The target was a cupin domain-containing protein from a Deltaproteobacteria bacterium. The site combined an N-terminal helix, the strands and loops after it, and more distant segments reaching to the C-terminus.

Target sequence: MMARAWELLETLDLAPHPEGGFYRRTYLSPHTLPPECLPPGFEGSRHLASAIVYLLMGHQKSVLHRIKSDELWHFHEGSPLIVYSIDIHGNLEEQKLGSNPGLGESYQVLVPAGRWFGAMVQQRDGFSLAGCTVFPGFDFQDFELGNRESLMAMYPQHRTLIRRLTH

Starting antibody Fv: VH: EVQLVESGAEVVKPGASVKMSCKASGYTFTDHYMHWIKQTPGQGLEWIGAIEPEYGMTSYTQKFKVKATLTSDKSSSTAYMQLSSLTSEDSAVYFCARGHPNNNYLLEYWGQGTSVTVSS VL: DIVMTQSPASLTVSLGQRATISCRASKSLDDEPVIQLHWYQQRPGQPPKLLIYLVSQLHSGVPARFNGSGSGTDFTLNIHPVEEEDAATYYCQHIVGFTATFGSGTKLEIK

Predicted complex (target, then binder):
């Protein structure tokens, strides 16, 4: 419902995200790990974990992006959210984040580190509110927005999906 | 080709109101925020505010909250800004600019500007 | 509200040399998970155009001689080598929540 989505945006003090949608960071662990205690590929230290609340409107999309951490999505409210990811072998995974297990929806969805991933709201006239937790914690230096031409070159078998989830 | 065509120059008296337009073409109007920016001769850019045209949500810099009113018309793909209670300080060039569809405050395309002159 | 102050207000650079333009935030932006800091170029008589987004990312079609960097309160636009077409005024922009703020501007002249 549109009125509810605008209420959430204001009440939760959300801001635009570069991937699309709206967010606010709700948790950043005060503890950090040095690079030698992190998985390979991190430059510098990272916080143990971070979390956001994320709102996506039905006509918006979370464009394909990747990070160096695992990201766990938690369903909170609204329409089911379809989370798409492409693994290192080029295999596409579609997972529904939502509250109805009988319809194949999960309350939680994991996106493993290094996958290209994005999301769309299942009901175009609705919205989805989710939590996203990242471990090690989010750092912008790990964040990469997908480039349409580059991704279609790497994964030509997913050209249609890539076009839908990029600009 | 994305185009933002702004309405023509205005010469107005102090205390009056003016309403300017920004006609968008070459893209889906409701997928992008429309922003308005003031440029005073010899001075920098001031962000006035933005409108999200699908739902009508607006935001403004505090300075302009009373001065400016942003609206849009989905059927004509046109955004509007009305400035009220004009003074000589409102004499400026006013740009519209289209936001990126994801990063909504990233201003990819700009109109040519509307010159407003407030004179007695 | 965060104020963005640019320095210098004006500079003159010889063709082929390096131009360095600074943008300083009135408080650290490091608490932002994603720093929404962008750079625009405005040539005389033209509207501004996007140059760099998210501190360091080049917008499509922008030459590699433009480079953005920074963190905390201090952000920098470098142009090397400077070309005649780079004569313009440069503005940084910062976004927090639903509010945008432009920097004070820096006029670049080529001699």
């Amino acid at each position: 419902m549109m009125a509810r989505a605008w209420e959430l945006l204001e009440t939760l003090d959300l801001a635009p995200h570069p991937e699309g949608g709206f967010y606010r960071r709700t948790y950043l662990s005060p503890h950090t790990l040095p690079p030698e205690c992190l998985p390979p590929g991190f430059e510098g230290s990272r916080h143990l974990a971070s979390a956001i609340v994320y709102l996506l409107m039905g006509h918006q999309k979370s464009v394909l992006h990747r990070i160096k951490s695992d990201e766990l999505w938690h369903f909170h409210e609204g329409s089911p959210l379809i989370v798409y990811s492409i693994d290192i072998h080029g295999n596409l995974e579609e997972q529904k984040l939502g509250s109805n297990p009988g319809l194949g929806e999960s309350y939680q969805v994991l996106v493993p580190a290094g996958r290209w991933f994005g999301a769309m709201v299942q009901q175009r006239d609705g919205f989805s509110l989710a939590g996203c937790t990242v471990f090690p914690g989010f750092d912008f230096q790990d964040f990469e927005l997908g480039n349409r031409e580059s991704l279609m070159a790497m994964y030509p078998q997913h050209r249609t999906l890539i076009r839908r989830l990029t600009h | 080709e994305v185009q933002l065509v702004e309405s023509g120059a205005e010469v107005v008296k102090p205390g009056a109101s003016v309403k300017m337009s920004c006609k968008a073409s070459g893209y889906t109007f409701t997928d992008h925020y429309m922003h308005w920016i003031k440029q005073t001769p010899g001075q920098g850019l001031e962000w006035i505010g933005a409108i999200e045209p699908e739902y009508g949500m607006t935001s403004y810099t505090q300075k302009f909250k009373v001065k400016a009113t942003l609206t849009s018309d989905k059927s004509s793909s046109t955004a509007y800004m009305q400035l009220s209670s004009l003074t000589s300080e409102d004499s400026a060039v006013y740009f519209c600019a289209r936001g990126h569809p994801n990063n909504n405050y990233l201003l990819e395309y700009w109109g040519q500007g509307t010159s407003v002159t407030v004179s007695s | 509200d965060i104020v963005m102050t640019q320095s210098p207000a004006s500079l003159t650079v010889s063709l082929g040399q390096r131009a360095t333009i600074s943008c300083r935030a009135s408080k650290s932006l490091d608490d932002e998970p994603v720093i929404q800091l962008h750079w625009y170029q405005q040539r005389p008589g033209q509207p501004p155009k996007l140059l760099i987004y998210l501190v360091s990312q080049l917008h499509s079609g922008v030459p590699a001689r433009f480079n953005g960097s920074g963190s905390g309160t201090d952000f920098t636009l470098n142009i090397h080598p400077v070309e005649e077409e780079d004569a313009a005024t440069y503005y940084c922009q910062h976004i927090v929540g639903f509010t945008a703020t432009f920097g004070s501007g820096t006029k670049l002249e080529i001699k």

Binder residues are marked HC or LC and numbered sequentially along each chain; unmarked residues are the target's. All structures and binding changes here came from computer predictions, not measurements.

## Trial 1: HC Y55W, LC P33F

HC Y55 in CDR-H2 touched M2 and W6 and hydrogen-bonded to H59, while LC P33 in CDR-L1 lay against Y23, R25 and F138. The variant was predicted to underperform the starting design. The tryptophan traded W6 and the hydrogen bond for target M57, and the phenylalanine added I52. LC V34 lost F138, so the larger rings may have displaced their neighbours.

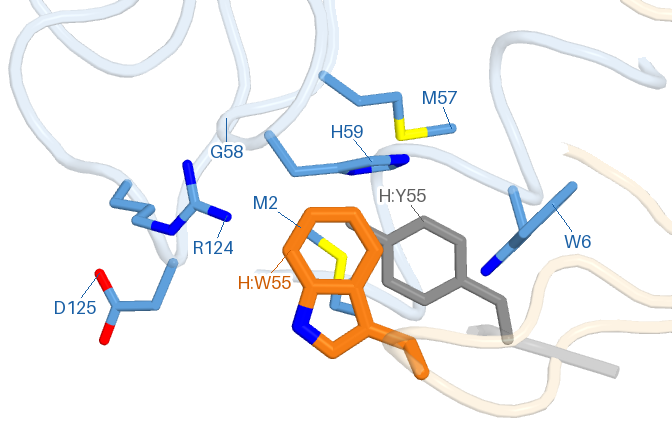
HC Y55W near M2, W6 and H59, with the old side chain gray, the new one orange and target residues blue. These views use one predicted model apiece and draw its polar contacts as dashes; some don't hold up in repeat predictions, and the text doesn't count them.

## Trial 2: HC N102L, HC N104F

In CDR-H3, HC N102 touched E19 and V63 and hydrogen-bonded to H167; HC N104 grazed P16, F22 and Q60. This pair was modelled as a far worse binder, with no reliable placement. Losing the hydrogen bond or crowding HC 104 could have been responsible.

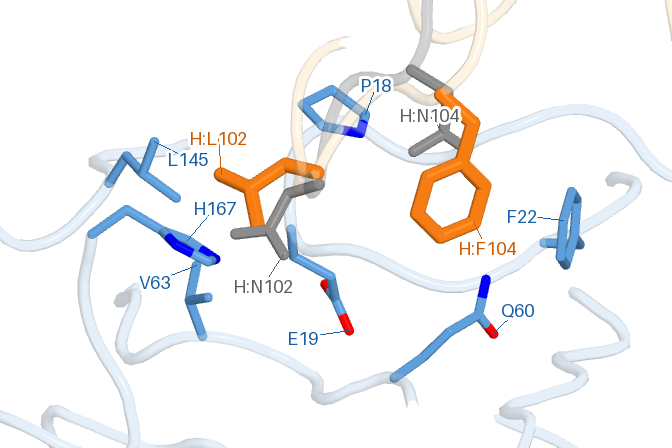
HC N102L and N104F near E19, F22, V63 and H167.

## Trial 3: LC D31F, LC L54K

The backbone of LC D31 hydrogen-bonded to R25, and LC L54 in CDR-L2 rested on P18 and F140. Predicted affinity was severely compromised, and the docking became uncertain. A charged lysine probably suited that nonpolar patch poorly, though the phenylalanine may also have mattered.

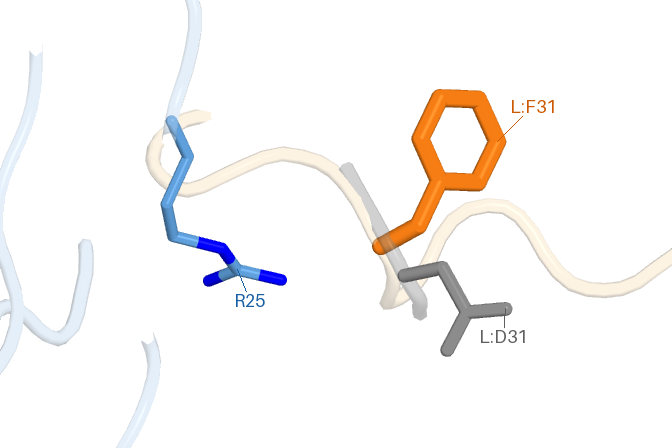
LC D31F beside R25, laid onto the earlier design's pose.

## Trial 4: HC Y55D, HC N102L

These mutations replaced the HC tyrosine at M2, W6 and H59 and the HC asparagine at E19, V63 and H167. The variant was dropped, with much weaker predicted binding. No dependable pose emerged. HC N102L had now featured in two setbacks, but never alone.

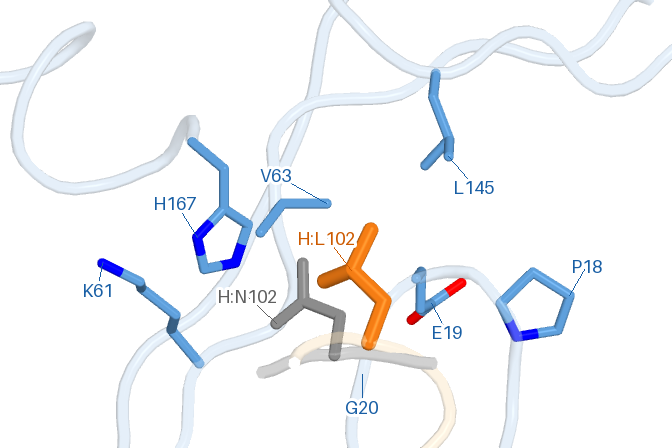
HC N102L near E19, V63 and H167.

## Trial 5: HC T30S, HC N102R

HC T30 in CDR-H1 only brushed H59, while HC N102 bonded to H167. The modelled hold became far looser, leaving no trustworthy complex. Arginine might have been too long for the space, despite the acidic E19 nearby.

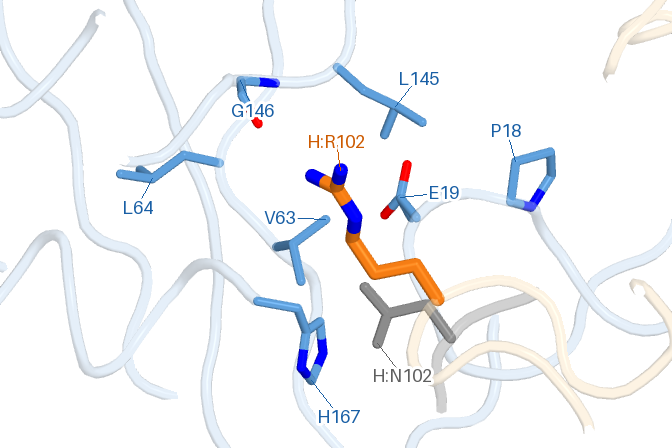
HC N102R near E19, V63 and H167, laid onto the earlier design's pose.

## Trial 6: HC Y105G, LC F98E

HC Y105 covered P16, and LC F98 in CDR-L3 sat among L9, L14, P16 and F22. The mutations were expected to lower affinity sharply, and the binder found no convincing position. Removing both rings and putting a charge on this greasy surface probably cost hydrophobic packing.

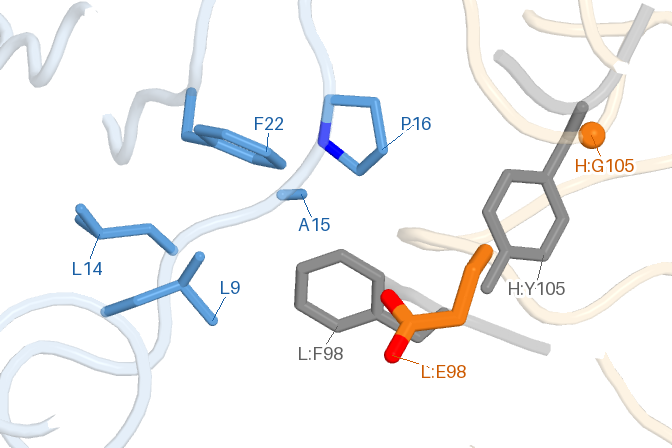
LC F98E and HC Y105G near L9, L14, P16 and F22, laid onto the earlier design's pose.

## Trial 7: HC D31R, LC L54I

HC D31 skimmed H59, and LC L54 contacted P18 and F140. This binder fell far short of the starting design in the prediction. With no credible pose, the charge reversal and the altered branching both remained suspects.

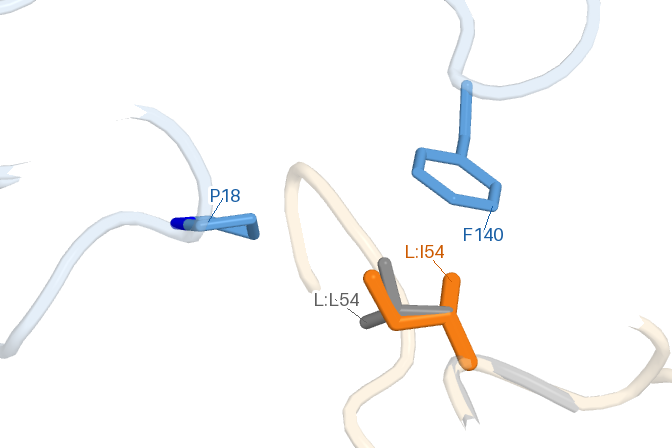
LC L54I beside P18 and F140, laid onto the earlier design's pose.

## Trial 8: HC Y55Q, LC V96R

HC Y55 contacted M2, W6 and H59, whereas LC V96 in CDR-L3 had no lasting target contact. The variant was predicted to be a far better binder and became the best design so far.

The glutamine kept only M2, and the arginine made no consistent contact. Hydrogen bonds appeared from the LC V34 backbone to Y23 and from LC Q36 to the P16 backbone, while LC D31 lost R25 and LC F98 lost P16. An indirect shift of the LC loops was plausible, but the contacts did not clearly explain the gain.

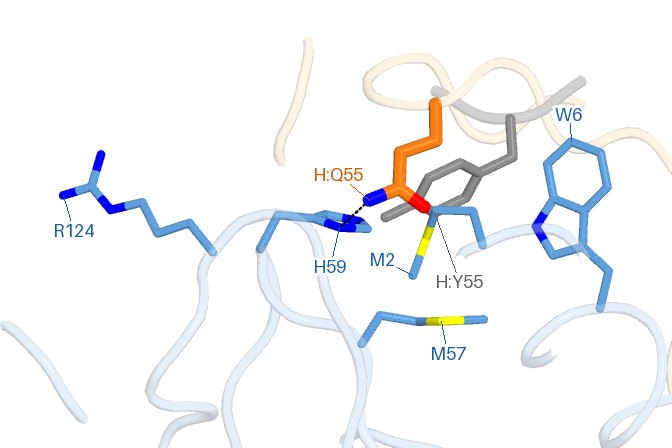
HC Y55Q near M2, W6 and H59.

## Trial 9: HC N102E, HC N104T

HC N102 now bonded to the P18 backbone and touched E19, V63 and H167; HC N104 grazed F22 and Q60. Predicted affinity improved, and both mutations were carried forward. The glutamate lay against E19, G20 and V63, the threonine stayed marginal, and LC D31 regained R25. With acidic E19 alongside, fit seemed a likelier reason than charge attraction.

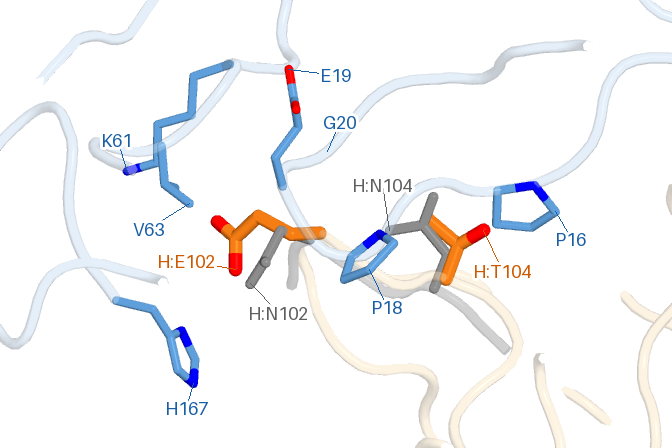
HC N102E and N104T near P16, E19, G20 and V63.

## Trial 10: HC T104K, LC D31V

HC T104 lightly touched P16 and F22, and LC D31 made its backbone bond to R25. The pair was discarded: predicted binding was far worse and the pose unresolved. As with phenylalanine earlier, a large residue at HC 104 may not have fitted, though neither was tested alone.

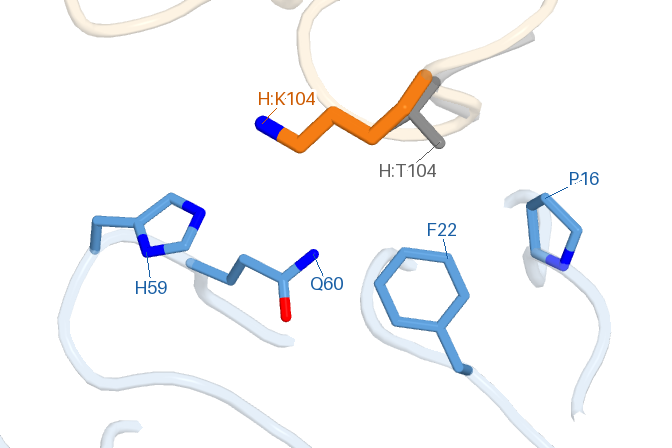
HC T104K near P16, F22 and Q60.

## Trial 11: HC H100D, LC V34F

HC H100 just reached H167, while LC V34 nestled against P18, F138 and F140 and bonded to Y23. The computed grip loosened greatly. The aspartate made no stable contact, but the phenylalanine added H17 and F143, and LC E32 formed a salt bridge with R24. Meanwhile HC P101 lost H167 and LC L54 lost F140, suggesting that the new contacts displaced more useful ones.

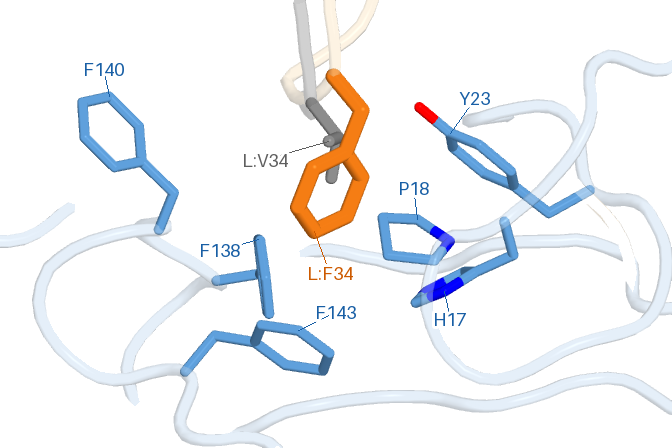
LC V34F among H17, P18, Y23, F138, F140 and F143.

## Trial 12: HC E102Q, LC G97S

HC E102 touched E19, G20 and V63, and LC G97 skirted L14, A15 and P16. The mutations were expected to leave affinity about the same and were not kept. The glutamine bonded to the P18 backbone and touched V63 and H167; the serine bonded to D13. The charge at HC 102 therefore looked dispensable.

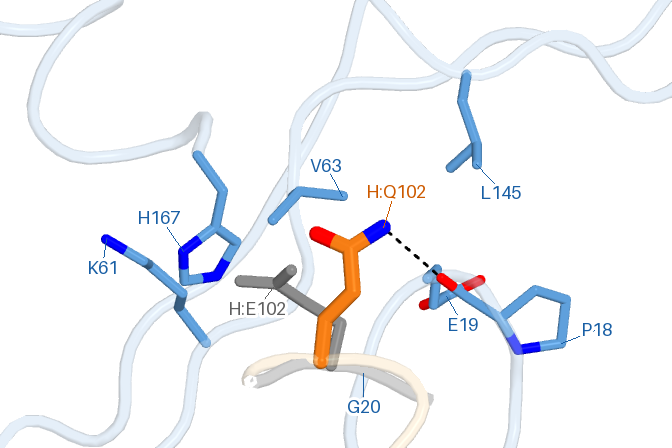
HC E102Q near P18, E19, V63 and H167.

## Trial 13: HC Y33F, HC Q55Y

HC Y33 in CDR-H1 grazed W6 and F22, and HC Q55 touched only M2. This binder was predicted to outperform the best design so far and replaced it. The phenylalanine settled against F22, perhaps more easily without a hydroxyl, and the restored tyrosine reached M2 and H59. Either could have helped, but the glutamine from trial 8 was evidently not essential.

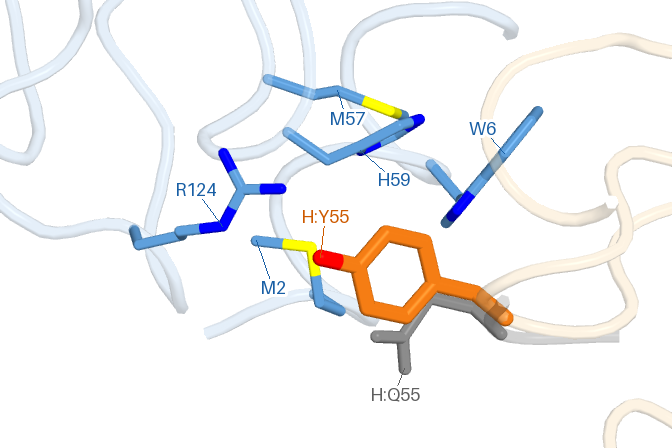
HC Q55Y near M2, W6 and H59.

## Trial 14: HC M57I, HC E102I

HC M57 in CDR-H2 leaned on W6, while HC E102 touched E19, G20 and V63 and now bonded to H167. The variant was modelled as an about equally good binder and was set aside. HC I57 kept W6 and added target M57; HC I102 contacted E19, K61, V63 and H167 without the hydrogen bond. Hydrophobicity alone was thus an unlikely explanation for the HC N102L setbacks.

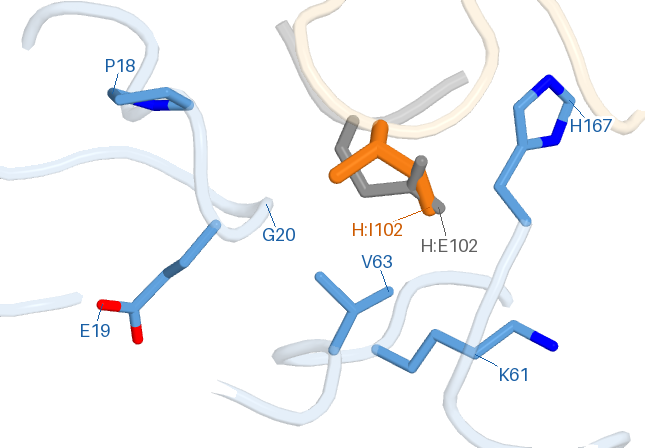
HC E102I near E19, K61, V63 and H167.

## Trial 15: HC E52R, HC N103G

HC E52 in CDR-H2 hydrogen-bonded to H59, and HC N103 rested on P18. Predicted affinity fell steeply. The arginine kept the H59 bond, but the glycine lost P18, HC F33 left F22, and HC E102 lost its H167 bond. Glycine may have loosened CDR-H3, or the charge reversal may have disturbed nearby packing.

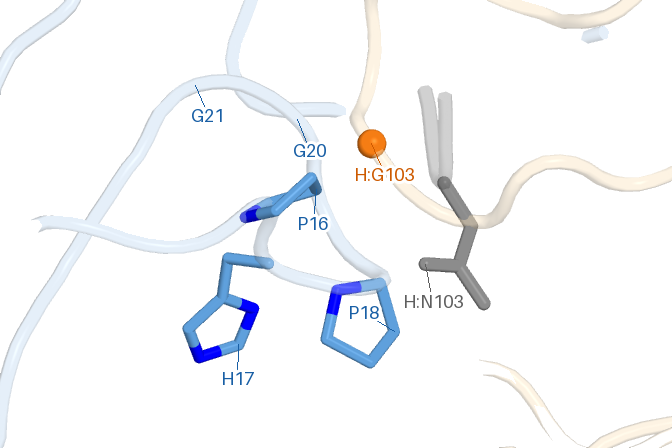
HC N103G near P16, H17 and P18.

## Trial 16: LC D31L, LC G97L

LC D31 bonded to R25, and LC G97 lay loosely by L14, A15 and P16. The variant was dropped for weaker predicted binding. LC L31 preserved the backbone bond, and LC L97 pressed against D13. A nonpolar group beside that acid, or loss of the aspartate near basic R25, might explain the decline.

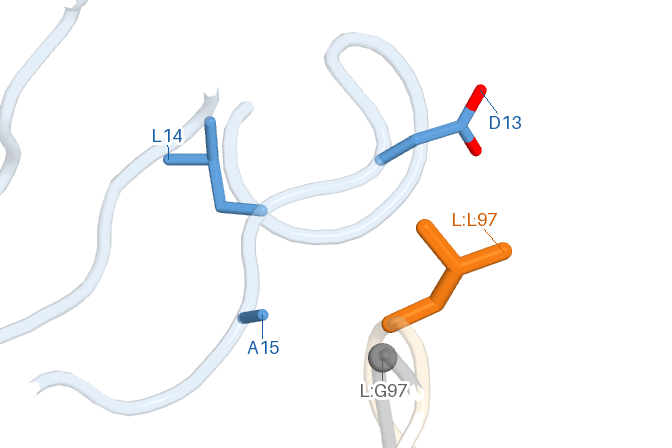
LC G97L near D13, L14 and A15.

## What the target wanted

The overall best came from trial 13. It carried HC Y33F, HC N102E, HC N104T and LC V96R, and was predicted to bind far better than the start, in a confidently modelled complex.

Final sequence: VH: EVQLVESGAEVVKPGASVKMSCKASGYTFTDHFMHWIKQTPGQGLEWIGAIEPEYGMTSYTQKFKVKATLTSDKSSSTAYMQLSSLTSEDSAVYFCARGHPENTYLLEYWGQGTSVTVSS VL: DIVMTQSPASLTVSLGQRATISCRASKSLDDEPVIQLHWYQQRPGQPPKLLIYLVSQLHSGVPARFNGSGSGTDFTLNIHPVEEEDAATYYCQHIRGFTATFGSGTKLEIK

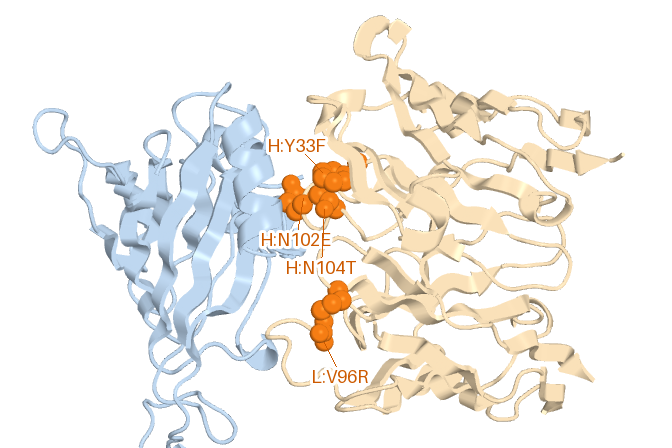
The final complex, with the target pale blue, the binder pale orange and side chains that differ from the start as orange spheres.

The predictions favored nonpolar cover for the target's exposed hydrophobic patches: LC F98 on L9, L14 and F22, HC F33 on F22, HC Y105 on P16, and HC M57 or isoleucine on W6. Modestly sized LC P33, V34 and L54 covered the surface around P18, Y23, F138 and F140, and HC Y55 spanned M2 and H59.

Hydrogen bonds came from HC E52 to H59, HC E102 to H167, LC Q36 to the P16 backbone and the LC D31 backbone to R25. HC 102 accepted glutamate, glutamine or isoleucine. The predictions also favored keeping HC N103 on P18, a small residue at HC 104, and LC R96 despite its lack of steady contact.

They argued against bulkier CDR-L1 residues, charges on the hydrophobic patches, and glycine in place of CDR-H3 contact residues. Extra contacts alone did not ensure better predicted binding, and because mutations always came in pairs, each single-position preference remained an inference.